Scientist: The target is the small subunit of a bacterial acetolactate synthase: MKHTISVLVENHSGVLSRISGLFSRRGFNIESLAVGPTNDESISRITIVADGDDHTVEQIEKQLNKLIEVIKVKTFGRDEFVARELMIVKVNAPADKRSEIMTIAEITGAKVMDITLTTMTLEICDRYDRLCRFEKVIEPYGILEMARTGTVAVERGAEYFSAKK

The starting design is a 66-residue minibinder: GRPRWRVEVVASEVDDHGYLWALVRGSNDRGETRYFPFVLKLQPDDEVDDVLDDILDLVQAVVANN

How does it sit?

Colleague: The binder's third strand runs alongside the target's strand around V35, pairing backbones through binder P37 and V39. The binder's helix lies against the target helix bearing I19, S20 and F23, and the loop after that third strand reaches target N11 to S13. The structures are predictions, and every binding outcome is computed from their interfaces rather than measured.

Scientist: What does D46→Y do in that binder loop?

Colleague: Computed binding goes up. Aspartate hydrogen-bonded to target S13, whereas tyrosine rests against both H12 and S13, suggesting that broad surface contact is worth more here than that bond. Nearby, binder K41 gains a backbone hydrogen bond with target N11, though F38 and L40 lose touch with target L16. This variant becomes the incumbent, the design that further changes are made on and compared with.

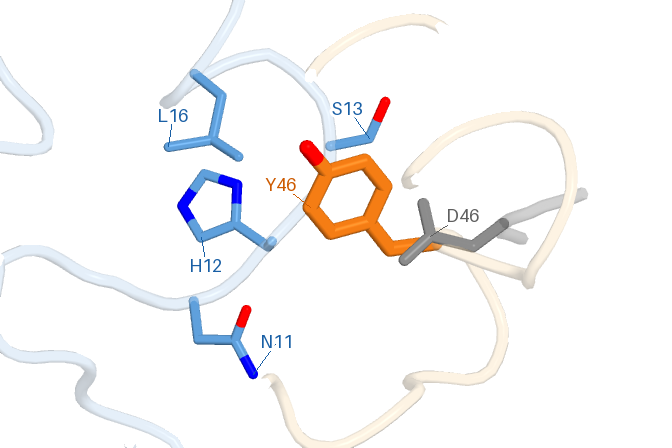
D46→Y beside target H12 and S13, with the old side chain gray, the new one orange and target residues blue. The close-ups each come from a single predicted structure, whose polar contacts are dashed; some don't hold up in repeat predictions, and the text doesn't count them.

Scientist: And F38→H, in the binder's third strand?

Colleague: Computed binding goes down sharply. Phenylalanine covered target L33 and V35, and with histidine the complex cannot be placed reliably. A smaller, polar ring is probably a poor partner for those hydrocarbon side chains.

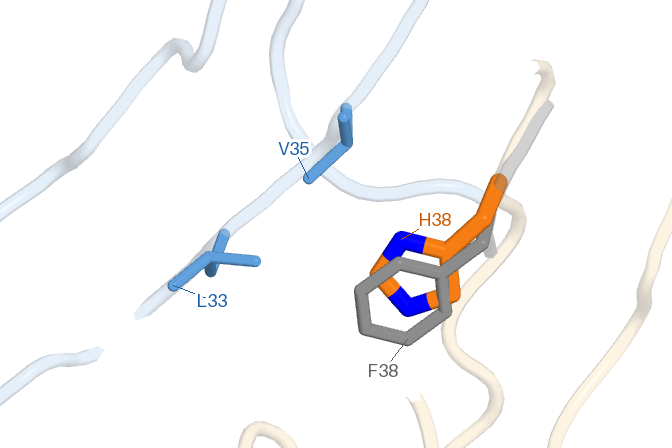
F38→H with target L33 and V35.

Scientist: What about K41→D, further along that strand?

Colleague: It sends computed binding far down. Lysine lay against target E41 and formed a salt bridge with it. The variant has no dependable pose, but aspartate would presumably replace that attraction with repulsion between like charges.

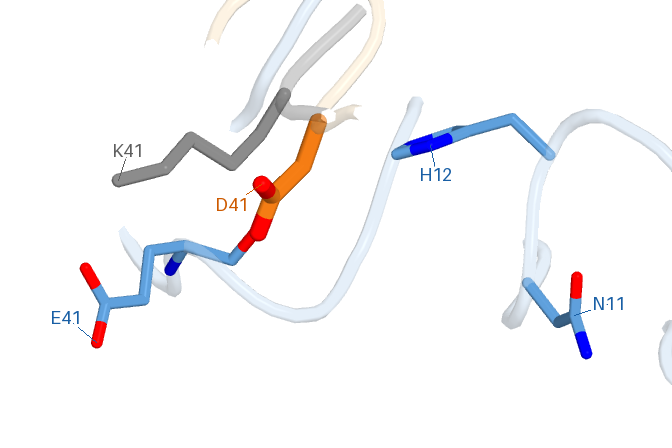
K41→D near target N11, H12 and E41.

Scientist: How does L58→F fare in the binder's helix?

Colleague: Computed binding drops steeply. Leucine nestled among target I19, S20, F23 and L33. Phenylalanine is also hydrophobic, but its rigid ring may be too bulky for that space. The variant's placement is too uncertain to confirm a clash.

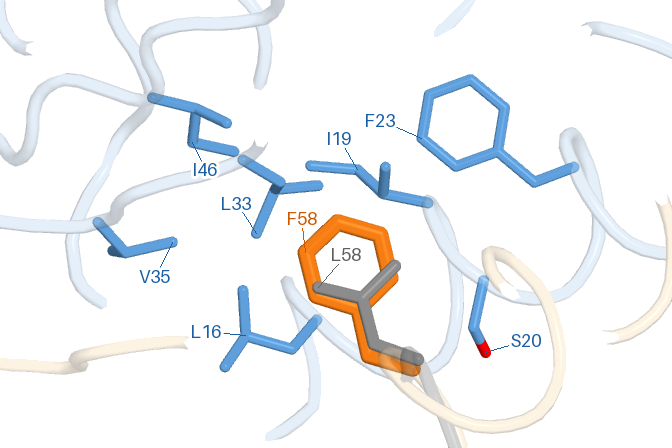
L58→F among target I19, S20, F23 and L33.

Scientist: What happens with L40→E in the third strand?

Colleague: Computed binding goes down. Leucine touched target V35, while glutamate hydrogen-bonds to target S44 instead. Binder Y19 also gains a hydrogen bond to target E41, and D54 loses contact with target L16. The new bonds apparently don't repay putting a charge beside a hydrophobic patch.

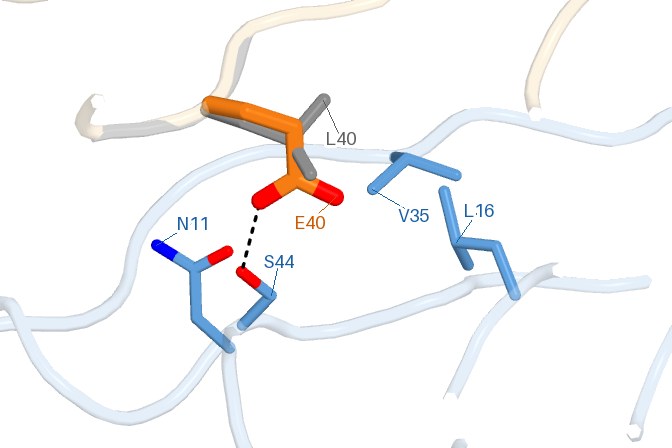
L40→E with target L16, V35 and S44.

Scientist: And K41→G?

Colleague: There is a large fall in computed binding, and no trustworthy pose. Glycine brings no negative charge, so repulsion cannot be the whole story at this position. Losing lysine's reach and salt bridge to target E41 may be enough, though glycine could also loosen the strand.

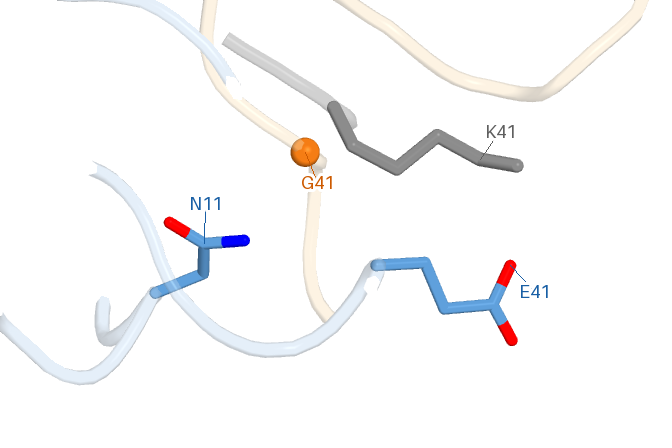
K41→G near target N11 and E41.

Scientist: What about Y19→R, in the binder's second strand?

Colleague: Computed binding goes down a long way. Tyrosine leaned on target P37, and aromatic rings often sit well against proline. A flexible, charged arginine probably replaces that face poorly, although the prediction leaves its position unresolved.

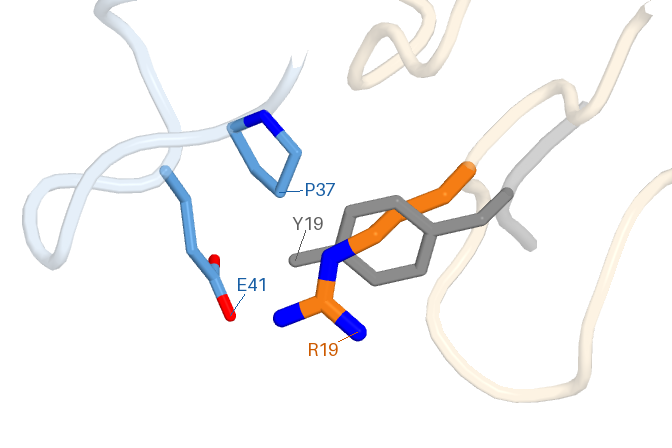
Y19→R near target P37 and E41.

Scientist: How does K41→P compare with the incumbent?

Colleague: Far lower in computed binding, with an uncertain pose. Like aspartate and glycine, proline cannot form the salt bridge to target E41. It also constrains the backbone where lysine hydrogen-bonded to target N11, which may add to the cost.

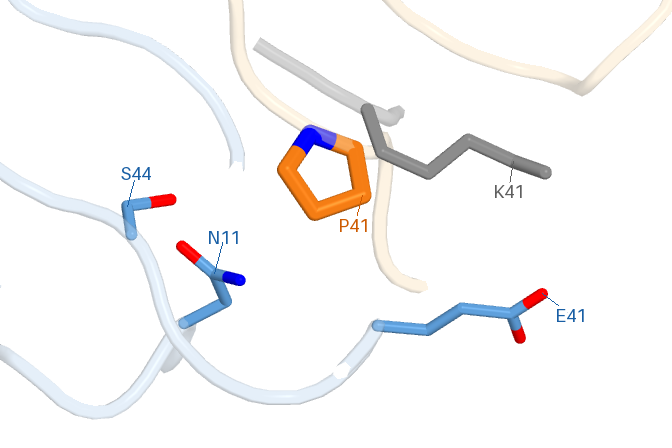
K41→P with target N11, E41 and S44.

Scientist: What does A61→S do in the helix?

Colleague: It brings computed binding down. Alanine and serine both touch target S20 and S24, so the contacts don't explain the loss. Serine's weaker preference for helices is one possibility.

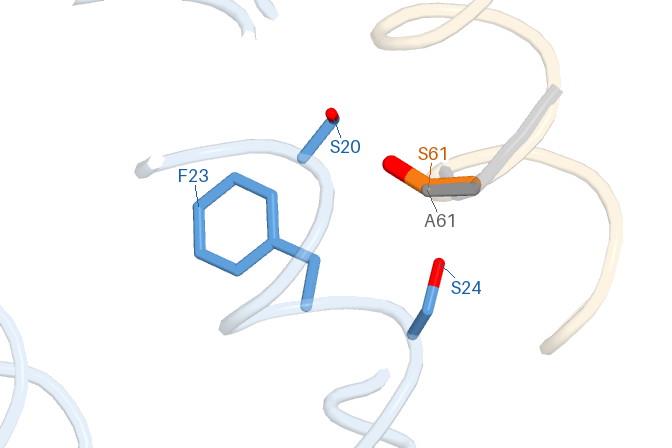
A61→S facing target S20, F23 and S24.

Scientist: And F38→L?

Colleague: Down goes computed binding, though less than with histidine. Leucine keeps target V35 but lets go of L33. Binder L40 regains target L16, while binder P37 loses target A34. Hydrophobic character seems to help without making up for the ring's coverage.

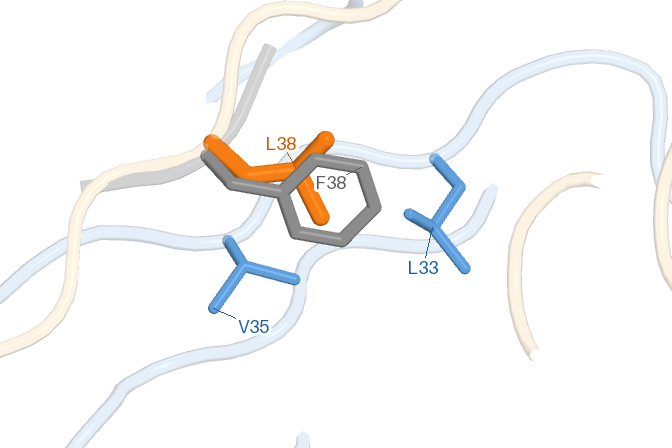
F38→L beside target L33 and V35.

Scientist: What about V62→G, toward the end of the helix?

Colleague: Computed binding falls heavily. Valine fitted against target F23 and I30, whereas glycine only grazes those residues and F28. Binder N65 also loses a hydrogen bond to the target's F23 backbone. The change likely leaves a hydrophobic gap and may weaken the helix.

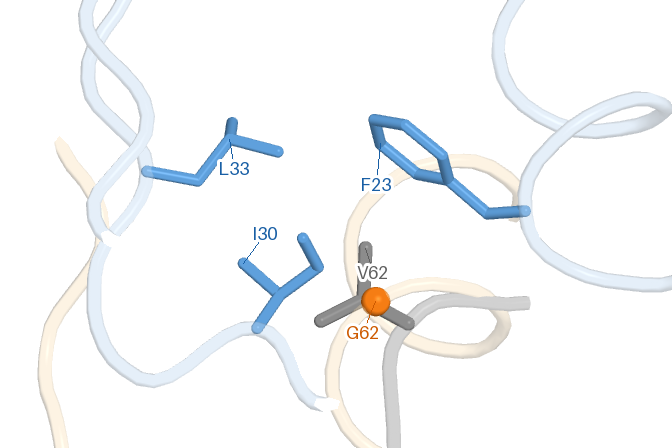
V62→G with target F23, I30 and L33.

Scientist: What happens with P37→S in the binder's third strand?

Colleague: Computed binding goes up. Proline touched target A34 and T149 and paired with the V35 backbone. Serine gives up A34, keeps the rest, and hydrogen-bonds to the T149 backbone through both its own backbone and its side chain. It offers an amide hydrogen and a hydroxyl that proline lacks, which plausibly suits a position between target segments. The incumbent is now D46→Y + P37→S.

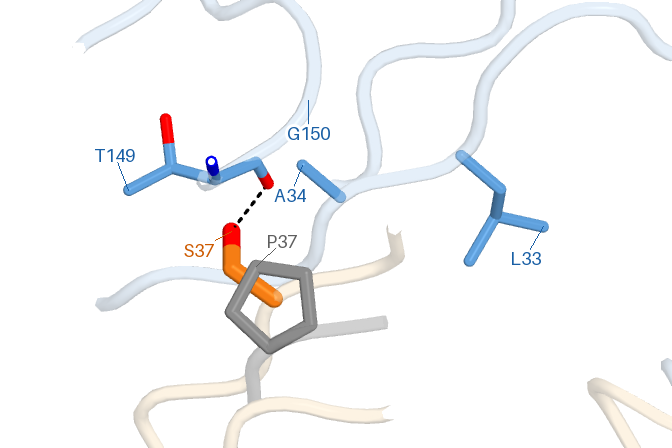
P37→S among target L33, A34, T149 and G150.

Scientist: How about Y46→L in the loop?

Colleague: That takes computed binding down. Leucine still touches target S13 but loses H12, and binder K41 sits less closely against target E41. Hydrogen bonds gained elsewhere don't offset this. Neither aspartate nor leucine makes tyrosine's contact with H12, so the ring's reach may be what matters.

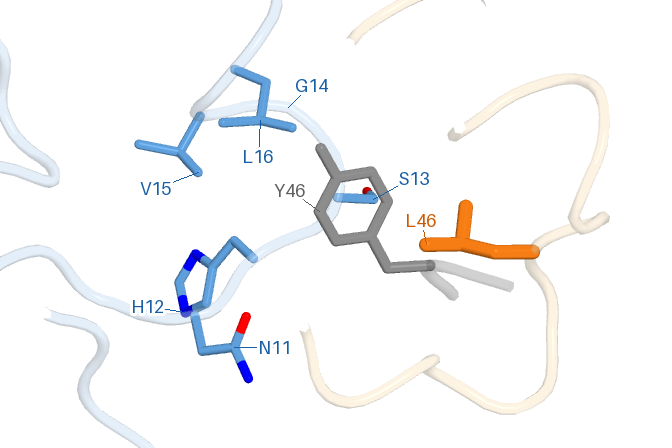
Y46→L beside the target stretch from N11 to L16.

Scientist: And D57→E, in the helix?

Colleague: Computed binding is essentially unchanged. Aspartate only brushed target S20, and the longer glutamate makes fuller contact with the same charge. That and a few shifts elsewhere bring no clear benefit, so the incumbent keeps D57.

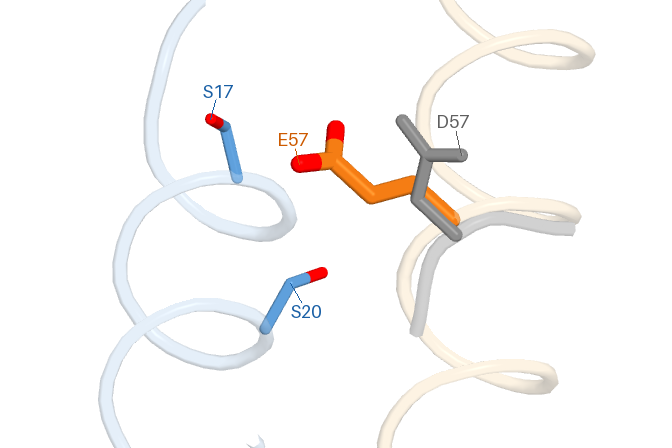
D57→E near target S17 and S20.

Scientist: What does F36→V do in the third strand?

Colleague: Computed binding goes down a great deal. Both residues touch target L33. Elsewhere, binder R34 gains a hydrogen bond to the target's E31 backbone and N65 loses one to that of R26. These contacts hardly explain so large a loss, but valine may leave space unfilled or support the binder's fold less well.

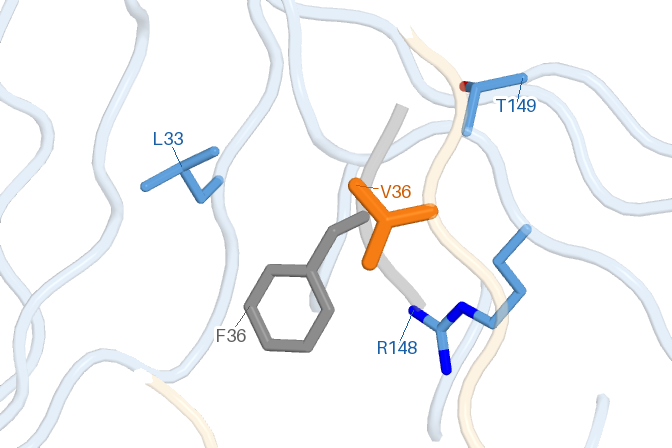
F36→V with target L33, R148 and T149.

Scientist: What about I55→K, in the helix?

Colleague: A steep drop in computed binding follows, and the pose becomes unreliable. Isoleucine had only a glancing contact with target L16, so its direct contribution looks small. It may instead support the binder's core, where a charged lysine would be costly.

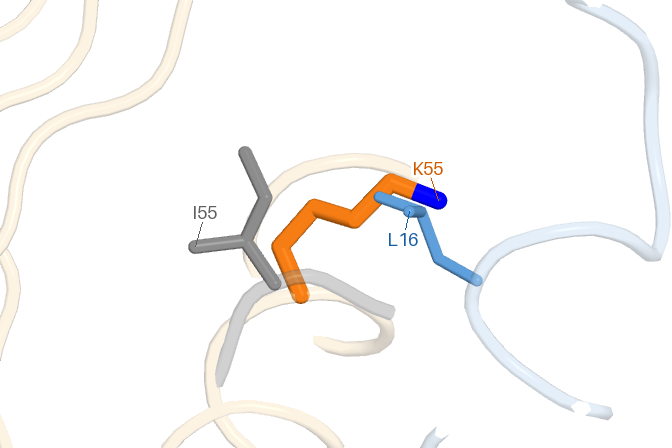
I55→K near target L16, with the variant laid onto the earlier design's pose.

Scientist: And Y35→N, in the third strand?

Colleague: Up goes computed binding. Tyrosine touched target M146 and R148, while asparagine keeps only R148. However, binder R25 now hydrogen-bonds to the target's M146 backbone, binder L23 meets target T149, and binder S37 adds backbone pairing with target L33. Removing the bulky ring may let its neighbours settle closer. The incumbent becomes D46→Y + P37→S + Y35→N.

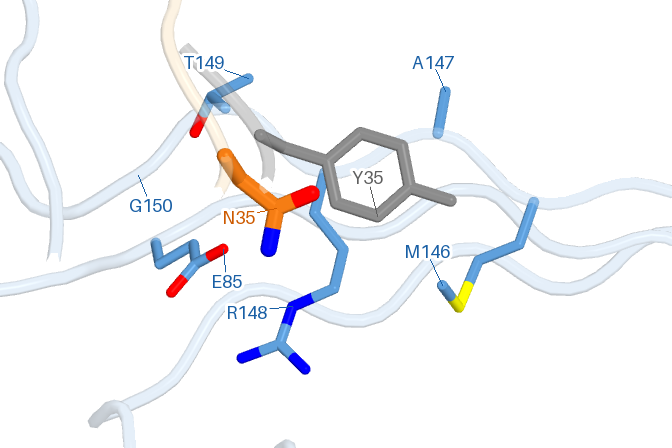
Y35→N beside target E85 and the stretch from M146 to G150.

Scientist: How does N66→V fare at the binder's C-terminus?

Colleague: Computed binding holds about level. Asparagine touched target N29 and hydrogen-bonded to the I30 backbone, while valine merely skims N29. Binder R34 picks up a hydrogen bond to target N29, perhaps compensating. The incumbent keeps N66.

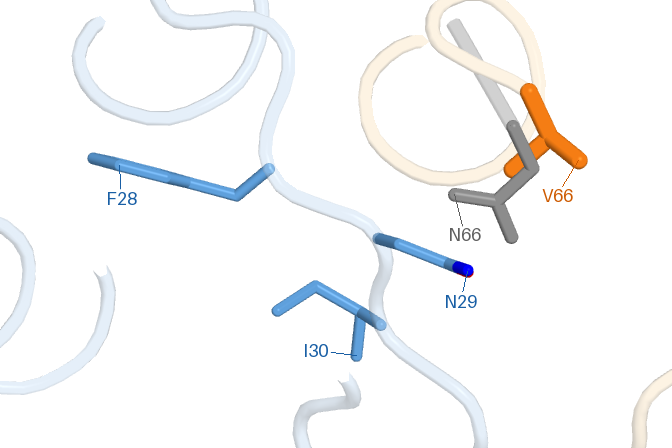
N66→V near target F28, N29 and I30.

Scientist: What about F38→M?

Colleague: Computed binding goes down sharply. Methionine still reaches target L33 and V35, but binder L23 loses target T149, R25 loses its bond to target M146, and R34 loses its salt bridge with target E31 while gaining a bond to its backbone. Taken with histidine and leucine, this suggests that phenylalanine's large, rigid, nonpolar ring helps seat the wider interface.

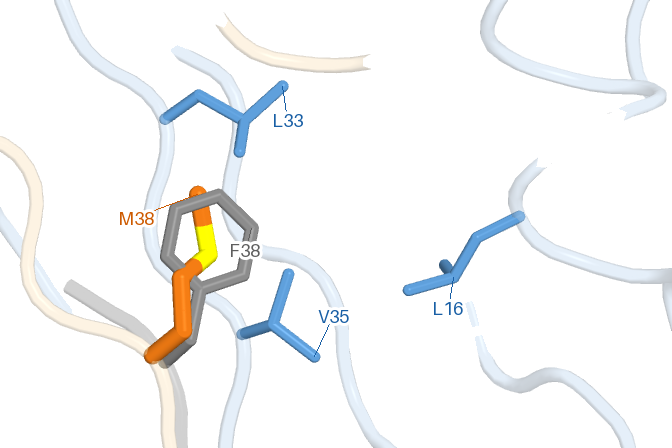
F38→M with target L16, L33 and V35.

Scientist: Which design comes out best overall?

Colleague: The one carrying Y35→N + P37→S + D46→Y. Its computed binding is far above that of the starting design, and its interface is predicted with confidence.

Its sequence is: GRPRWRVEVVASEVDDHGYLWALVRGSNDRGETRNFSFVLKLQPDYEVDDVLDDILDLVQAVVANN

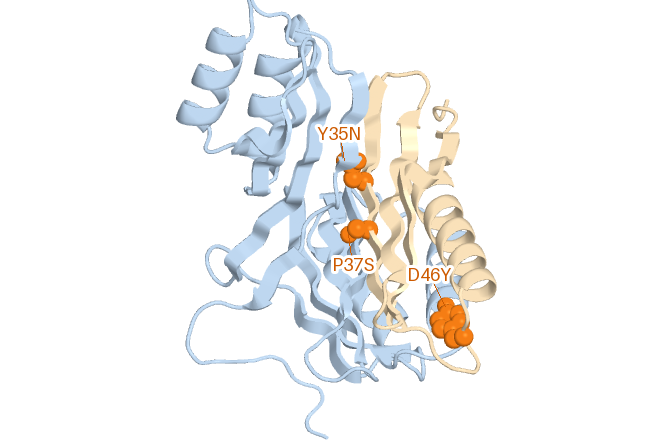
The whole final complex, with the target pale blue, the binder pale orange and the side chains that differ from the start as orange spheres.

Scientist: So what does this target want from a binder?

Colleague: The predictions favor a strand that pairs with the target's backbone at L33 and V35, with serine at binder position 37 also bonding to target T149. They favor phenylalanines at binder 36 and 38 and leucine at 40 over the target's L33 and V35 patch. In the binder's helix, L58, A61 and V62 fit the surface around target S20, F23 and I30, while I55 probably supports the fold.

Around that center, they favor tyrosine at binder 19 against target P37, tyrosine at 46 against target H12 and S13, and lysine at 41 opposite target E41. At binder 35, the smaller asparagine is preferred to tyrosine, while positions 57 and 66 each tolerate the one change tried.

The changes to avoid, by these predictions, are adding charge at the hydrophobic positions, replacing the rings at 19, 36, 38 or 46, enlarging L58, stripping V62 of its side chain and giving up the K41 salt bridge. An extra hydrogen bond does not appear to make up for a poorer hydrophobic fit.